# Tuning a helical minibinder against GreA

The target was transcription elongation factor GreA from Coriobacteriales. All structures and binding outcomes here were computed, and none came from an assay.

Target sequence: MEANEIVLTPEGRQKLVDELDWRETTLSKEIVERIKIARDFGDLSENSEYDDAKDEQAKNAARIVEIQAILANAQEVKATGHSLTVSIGSSVSLVDADGVATDVSLVGTTETNSLEHKISNESPVGHAIIGRAEGETVEVTMPSGTVRAYTITKVSR

Starting binder: SVEDDLLELRIYAEQLLNVLEKAEKRGEMSPEDAEIYREIVLSIYEEGLRTGEYKLYIAKLKIVQKEVIAEIKAAKAAQAAAAQ

The predicted pose of the binder on its target:
């Protein structure tokens, strides 16, 4: 019963579809060719080219399975022009107890990018703010164990 | 196919450059020889890209590969003999 609920924007879904296609076609073909050519070098030194190619093959296969599972189980959310509550696709302004404001975009777990302030709905902050509205204060337990309070000052899309 | 030949040319050049780097680090090829071979491999690869004659330049890379492997094998044999 405890299946993880994965939520994707349409854009996030498309990125995974594109990655899957690239991994199943272009990258798989490149890896097979690397393995084939590495054999021409025989057991030269440690033949690390063969080992590296086999390792990449395993990593590619594992990622393909992961993407397939995400796409098979993900719920899609539509980006809308209006939301009174925080949801996937929301832009959220937060103010901490010190008055420091931060803007974040709430995205699915597979779409996170900390450099662009895109946080997952499964992260401590994302989990705490989802379903909340402007004016609400939430408490977030940080990885350090510290509890921080944030007030939601704006929700938009 | 032409796309298959281009892929083969690129990967052959890449793997040969990796072998040269490792051979140099392991003392299986002098820095001078490694630099000479590196420049030859890059020249063959770049000319293959420019001309589009991928099969010809793949064949040239295979010749270089045989020379590189022979030098590495000779160096490994010399190292093994010196360790006895």
């Amino acid at each position: 019963m405890e299946a993880n609920e994965i939520v994707l924007t349409p854009e996030g879904r498309q990125k995974l579809v594109d990655e899957l296609d690239w991994r199943e076609t272009t990258l798989s073909k490149e890896i097979v060719e690397r393995i084939k050519i590495a054999r021409d070098f025989g057991d030269l030194s440690e033949n690390s080219e063969y080992d590296d190619a086999k390792d990449e093959q395993a990593k590619n296969a594992a990622r393909i399975v992961e993407i397939q599972a995400i796409l098979a189980n993900a719920q899609e959310v539509k980006a809308t022009g209006h939301s009174l509550t925080v949801s996937i696709g929301s832009s959220v302004s937060l103010v901490d107890a010190d008055g420091v404001a931060t803007d974040v975009s709430l995205v699915g777990t597979t779409e996170t990018n900390s450099l662009e302030h895109k946080i997952s709905n499964e992260s401590p902050v994302g989990h705490a703010i989802i379903g909340r509205a402007e004016g609400e204060t939430v408490e977030v337990t940080m990885p350090s164990g510290t509890v921080r309070a944030y007030t939601i000052t704006k929700v938009s899309r | 196919s032409v796309e298959d030949d281009l892929l083969e040319l690129r990967i052959y050049a890449e793997q040969l450059l990796n072998v040269l780097e490792k051979a140099e680090k392991r003392g299986e090829m002098s820095p001078e020889d490694a630099e000479i071979y590196r420049e030859i491999v890059l020249s063959i690869y770049e000319e293959g890209l420019r001309t589009g004659e991928y099969k010809l330049y793949i064949a040239k890379l295979k010749i270089v590969q045989k020379e590189v492997i022979a030098e590495i094998k000779a160096a490994k044999a010399a190292q093994a003999a010196a360790a006895q």

The 84-residue binder lay with its first helix along a target helix carrying K29, E30, E33, R34, I37, A38, D40 and F41. Binder I11 and Y12 sat against target I37, while binder Q15 hydrogen-bonded to the backbone of R34 and A38. Farther along, the binder met the target's L44–N47 loop and nearby E49, and its third helix added contacts with F41 and L44.

Each variant was built on the best design so far, called the working design, and compared with it.

## 1. E14Q

Modeling E14Q suggested essentially unchanged binding. Binder E14, on helix 1, only grazed target R34, and glutamine found no lasting partner. The charge apparently contributed little in this pose, and E14 stayed.

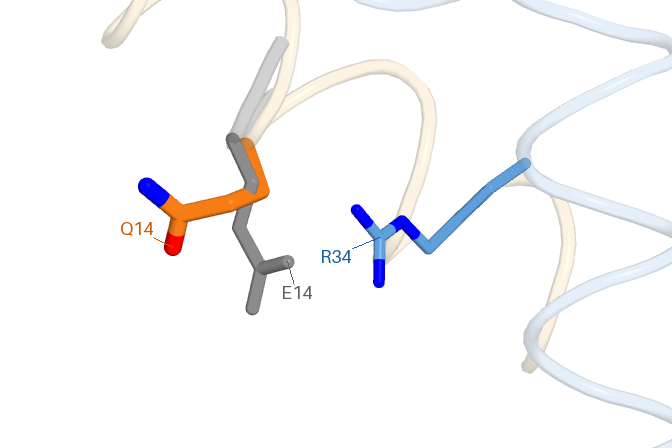
E14Q beside target R34, with the old side chain in gray, the new one in orange and target residues in blue. Throughout, dashed lines are the polar contacts of just the one model drawn; the description keeps to bonds found in a majority of the models.

## 2. Q65I

With Q65I in helix 3, the predicted outcome was an improvement. Glutamine had rested against target F41 and hydrogen-bonded to the backbone of D40. Isoleucine gave up that bond but kept the F41 contact, suggesting that a nonpolar partner for the aromatic ring was worth more. This became the working design.

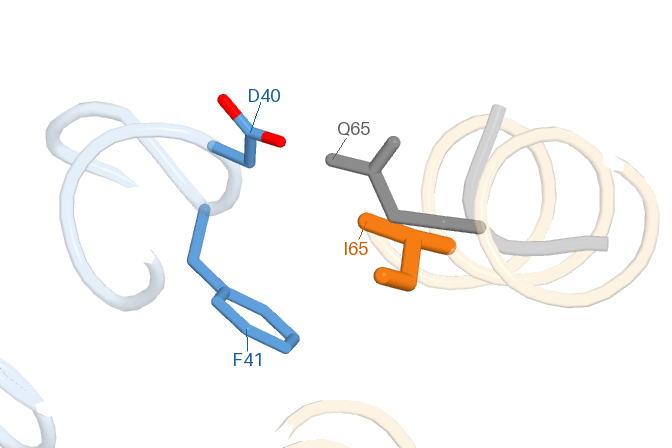
Q65I with target D40 and F41.

## 3. V19F + K73I

Set against the working design, V19F + K73I was predicted to be far inferior, with no reliable binding pose. Binder V19 had touched target F41 and E49, while K73 only brushed D43 and L44. Phenylalanine may have been too bulky at 19, but the two effects could not be separated. Neither mutation was kept.

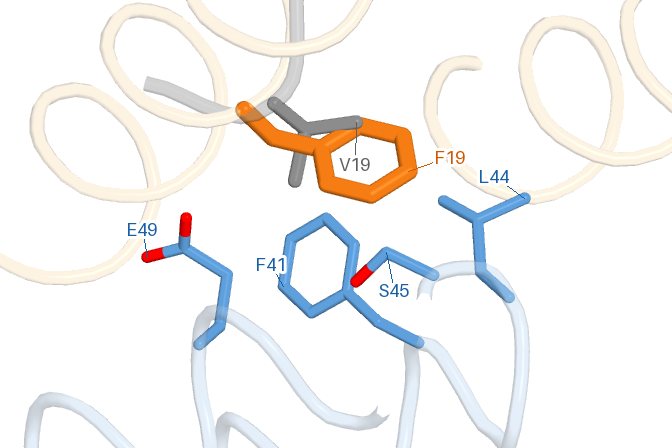
V19F overlaid on the earlier pose, with target F41, L44, S45 and E49.

## 4. E8V + R10Q + K62M + K76N

In the model, E8V + R10Q + K62M + K76N greatly weakened the association, leaving the binder's placement uncertain. Binder E8 had lain against target I37 near the like-charged E33, and R10 had formed a salt bridge with E30. Both lysines were marginal to the interface. Removing the R10 charge could have hurt, though no variant tested that alone, and the set was dropped.

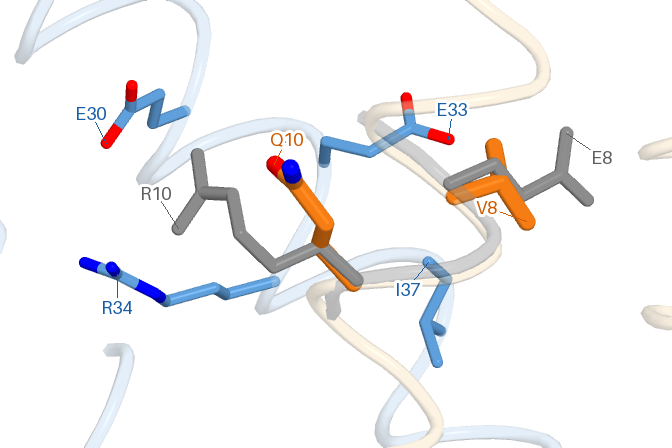
E8V and R10Q overlaid on the earlier pose, with target E30, E33, R34 and I37.

## 5. E8R + I69V

When E8R + I69V was modeled, the complex was stabilized. Arginine at binder position 8 kept the contact with target I37 and replaced a like-charge pairing with a salt bridge to E33. On helix 3, valine touched F41 and L44 just as isoleucine had. The charge reversal was the more obvious explanation, although it was not isolated. Both mutations entered the working design.

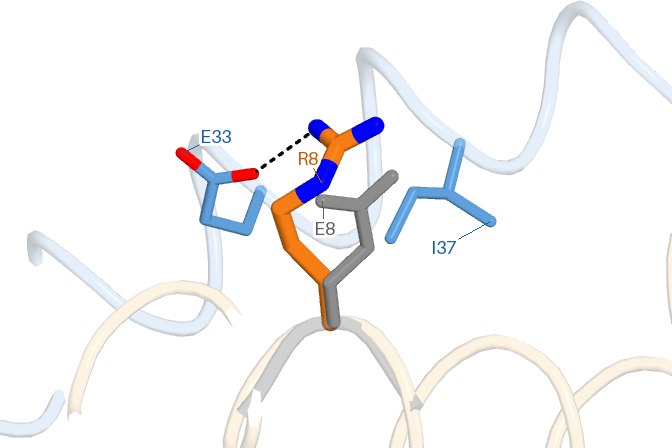
E8R with target E33 and I37.

## 6. I11R + K22T + I65N + V69E

For I11R + K22T + I65N + V69E, the prediction was a large setback, without a trustworthy pose. Binder I11 had nestled among target E33, R34 and I37, I65 and V69 had covered F41, and K22 had paired with E49 and D52. Making those nonpolar side chains polar or charged probably undermined the packing. All were discarded.

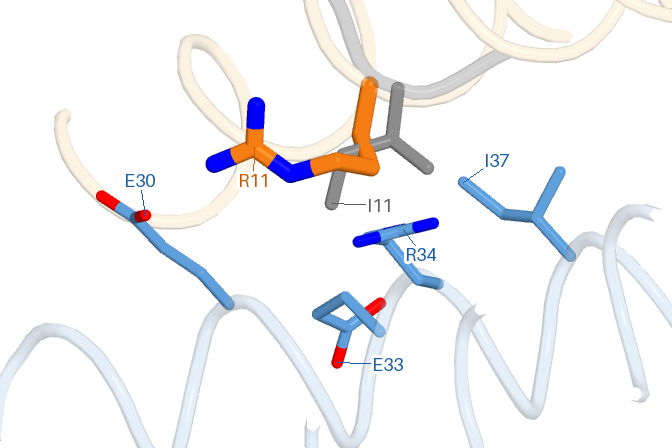
I11R with target E30, E33, R34 and I37.

## 7. D4G + K22F

The calculation for D4G + K22F pointed to poorer binding. Glycine lost binder D4's salt bridge to target K29. Phenylalanine merely skimmed S48, whereas K22 had reached E49, D52 and the backbone of N47. Both ends of the helix 1 interface thus lost polar contacts with little in return, and either could explain the decline. The pair was not kept.

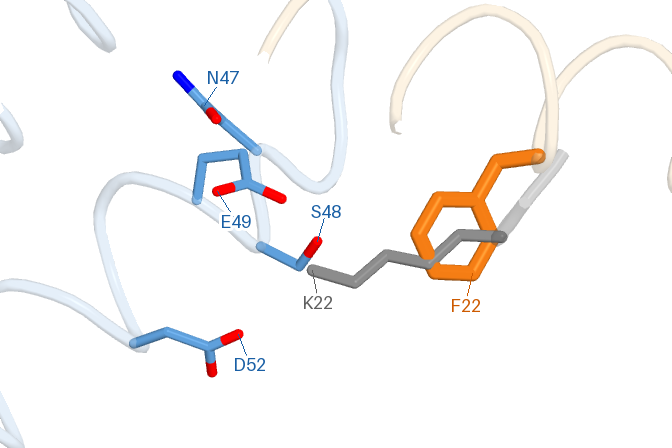
K22F with target N47, S48, E49 and D52.

## 8. Y12L + Q15R + K62E + I65L

Introducing Y12L + Q15R + K62E + I65L brought a steep predicted decline. Binder L12 still touched target I37 but lacked tyrosine's hydrogen bond to D40. R15 gained a salt bridge to E49, yet lost glutamine's backbone hydrogen bonds and sat near the positive R34. E62 put a negative charge near D40, while L65 stayed on F41. Lost hydrogen bonds and new repulsions plausibly added up, and the working design stood.

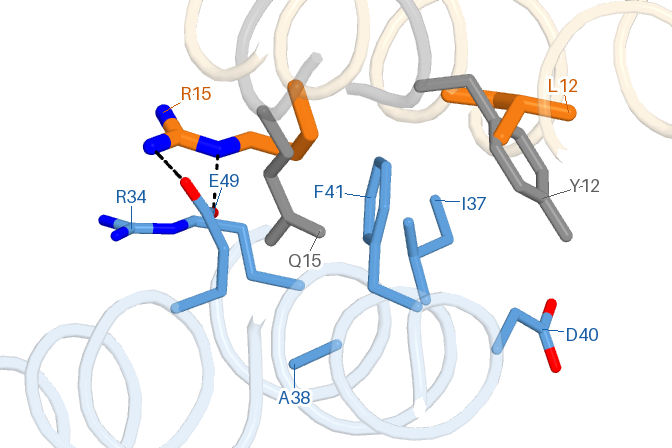
Q15R and Y12L with target R34, I37, A38, D40, F41 and E49.

## 9. Y12T

Compared with the working design, Y12T was computed to be inferior. Threonine kept the contact with target I37 but neither touched nor hydrogen-bonded to D40. Tyrosine's ring and distant hydroxyl seemed suited to spanning this nonpolar residue and its acidic neighbor, so Y12 remained.

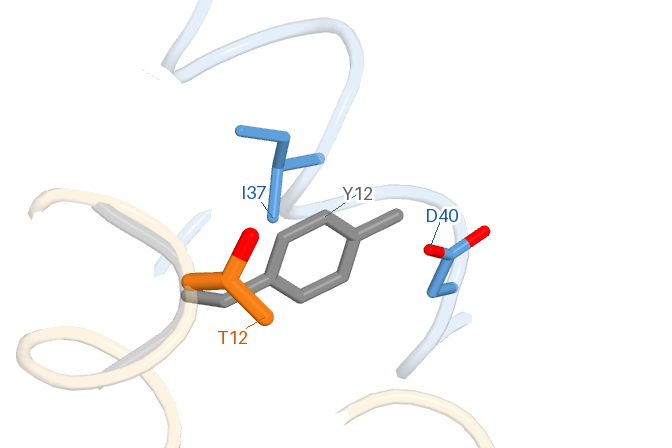
Y12T with target I37 and D40.

## 10. I11L + Y12W + K22R + I65V

Together, I11L + Y12W + K22R + I65V were predicted to weaken the association sharply, conservative as each looked. Binder L11 kept isoleucine's neighbors and added target E30. W12 reached F41 but lost the hydrogen bond to D40, R22 paired with E49 but not D52, and V65 still met F41. Exact shape and hydrogen bonding may have mattered more than side-chain class. None was carried forward.

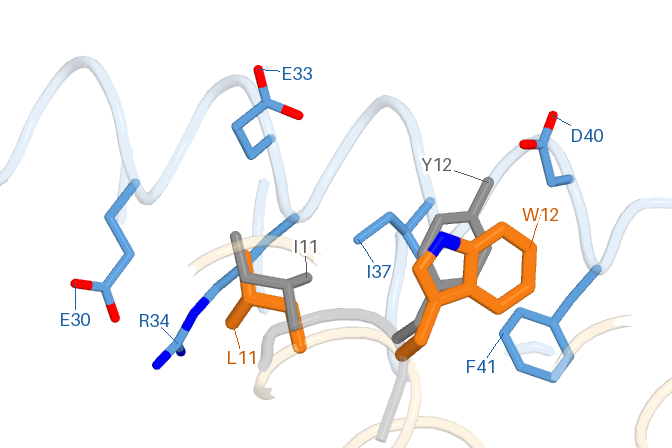
I11L and Y12W with target E30, E33, R34, I37, D40 and F41.

## 11. Q15Y

Modeling Q15Y gave a strongly destabilized complex. Tyrosine lay against target I37, A38, F41 and E49, but the glutamine amide's hydrogen bonds to the backbone of R34 and A38 were gone. Binder Y12 also lost its hold on D40. The larger ring apparently disturbed a close polar fit that extra packing could not replace, so Q15 was retained.

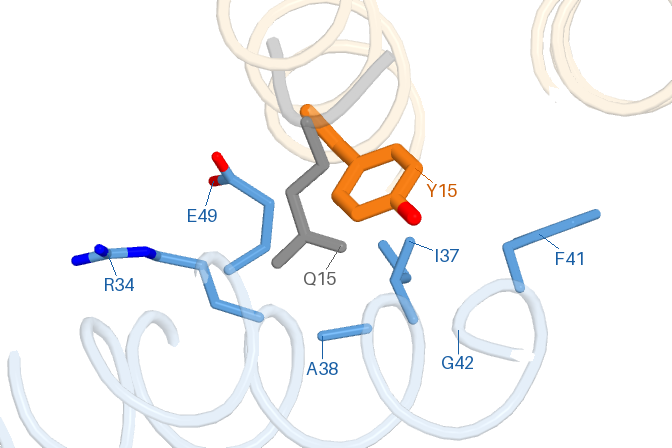
Q15Y with target R34, I37, A38, F41 and E49.

## 12. I11F

I11F amounted to a major predicted setback. Phenylalanine touched target E33, R34 and I37, as isoleucine had, and also reached E30. However, the flanking salt bridges from binder R10 to E30 and from binder E14 to R34 disappeared. The ring was probably too large for the helices to sit as before, and it was rejected.

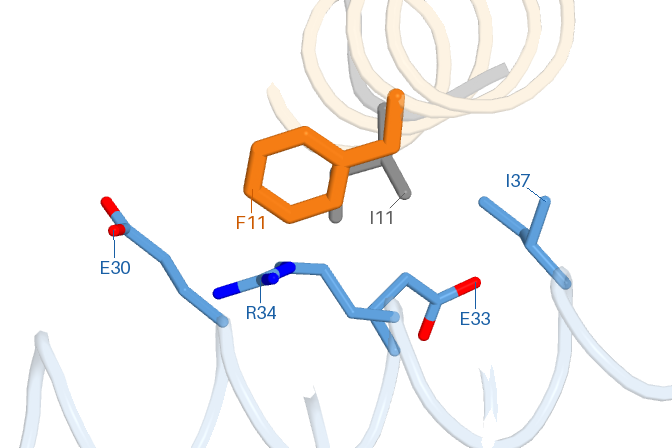
I11F with target E30, E33, R34 and I37.

## 13. I65T

The model of I65T suggested poorer binding. Threonine still met target F41, but binder V69 no longer did. Threonine is branched like isoleucine yet smaller and more polar, so this agreed with the inference from Q65I that F41 preferred nonpolar cover. I65 stayed.

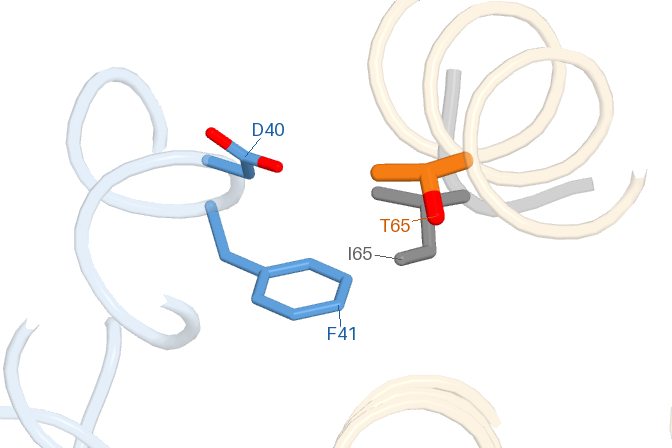
I65T with target D40 and F41.

## 14. I11Q

With I11Q, the computed outcome was a large decline. Glutamine kept isoleucine's packing partners and even added hydrogen bonds to the backbone of target E30 and R34, although binder E14 lost its salt bridge. The contacts alone did not explain so large a drop. Taken with I11F, it suggested that this position needed both compactness and nonpolar character, and isoleucine was kept.

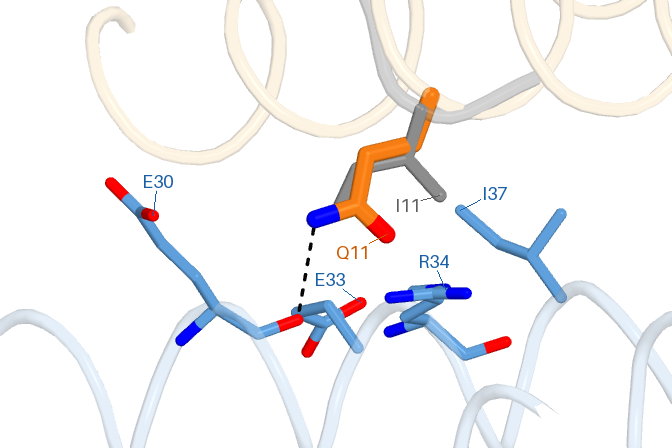
I11Q with target E30, E33, R34 and I37.

## 15. V19L + K22S + E28T + I36R

Against the working design, V19L + K22S + E28T + I36R was predicted to be superior. Binder L19 kept valine's contact with target F41 and extended to L44, E46 and N47, leaving E49. S22 gave up lysine's salt bridges and hydrogen-bonded to the backbone of E46. In the binder's loop, T28 hydrogen-bonded to E46, where glutamate had made no steady contact. Position 36, on helix 2, stayed out of the interface.

Binder R26 and I72 also gained contacts with the target loop. A closer fit around that loop seemed to outweigh the lost salt bridges, though no single mutation could be credited. The whole set joined the working design.

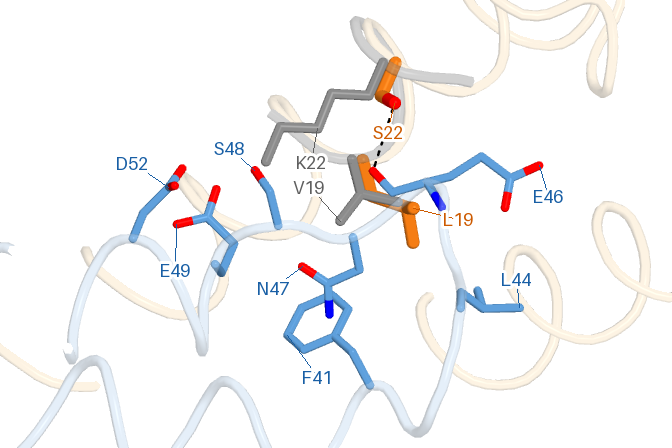
V19L and K22S with target F41, L44, E46, N47, S48, E49 and D52.

## 16. D4E + R8S + E14P + K76A

D4E + R8S + E14P + K76A weakened the modeled association. Binder E4 did not keep aspartate's salt bridge to target K29, and S8 offered E33 only a hydrogen bond. P14 lost the pairing with R34 and may have strained helix 1. A76 lost the bonds that lysine now made to S45 and E46. Any of these could have contributed, and none was adopted.

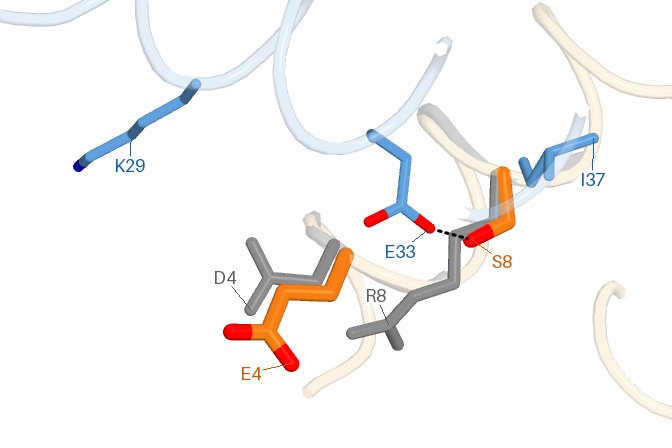
R8S and D4E with target K29, E33 and I37.

## 17. N18R

When N18R was modeled, the complex was about as stable as before. Binder N18 had hydrogen-bonded to target E49, and arginine formed a salt bridge with the same residue. One polar contact apparently substituted for another at no net gain, so N18 remained.

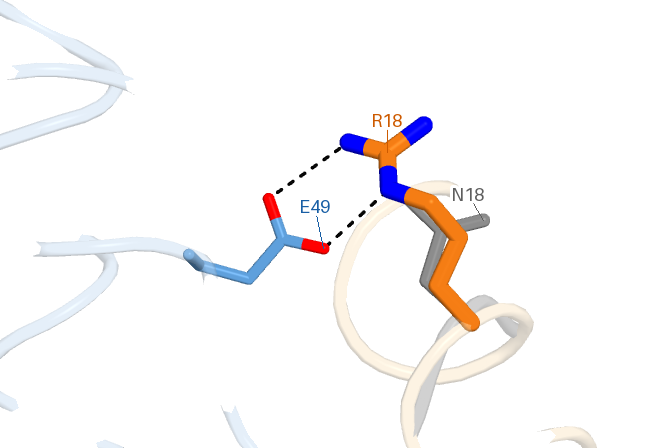
N18R with target E49.

## 18. L16M + K76E

The prediction for L16M + K76E was a severe setback, and no dependable pose emerged. Binder L16 had rested on target F41, while K76 had bonded to S45 and E46. Glutamate at 76 would be expected to repel E46, although the more flexible methionine might also have loosened the packing. Both were dropped.

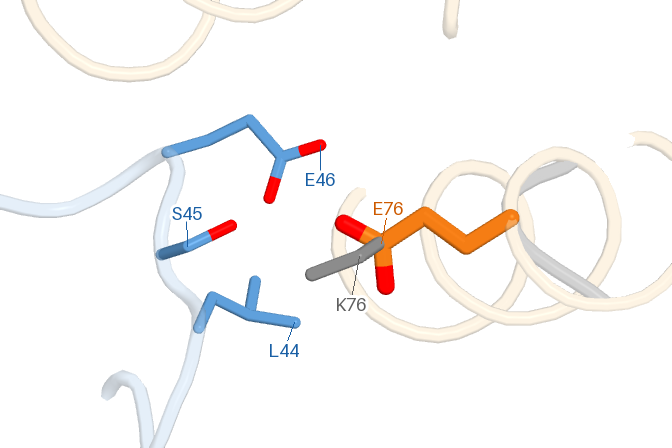
K76E overlaid on the earlier pose, with target L44, S45 and E46.

## What this target wants from a binder

The best design was variant 15, carrying E8R + V19L + K22S + E28T + I36R + Q65I + I69V. It was predicted to bind far better than the starting design, and its interface was modeled with confidence.

Final binder: SVEDDLLRLRIYAEQLLNLLESAEKRGTMSPEDAERYREIVLSIYEEGLRTGEYKLYIAKLKIVIKEVVAEIKAAKAAQAAAAQ

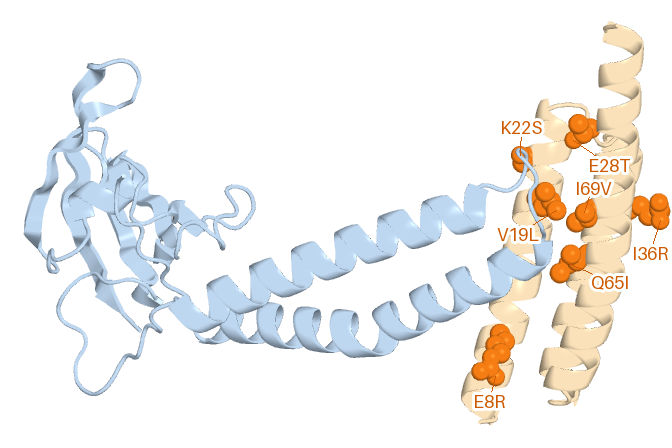
The final complex, with the target in pale blue, the binder in pale orange and side chains that differ from the start as orange spheres.

Along the target helix, the predictions favored a compact nonpolar isoleucine at binder position 11, tyrosine at 12 spanning target I37 and D40, and glutamine at 15 bonding to the target backbone. They also favored aliphatic cover for target F41 and L44, supplied by binder L16, L19, I65, V69 and I72, with the most direct evidence at position 65.

Around this core, the favored design matched charges: binder D4 with target K29, R8 with E33, R10 with E30, and K76 with E46. Small hydroxyl-bearing residues at binder positions 22 and 28 also engaged target E46. These preferences were less certain because they came from combined mutations. Positions 14 and 18 tolerated the polar swaps tried singly.

The predictions argued against aromatic bulk at binder positions 11 and 15, polar residues at 11 and 65, a short side chain at 12 and, more tentatively, acidic residues facing the target's acidic ones. An added hydrogen bond or salt bridge did not by itself promise better predicted binding.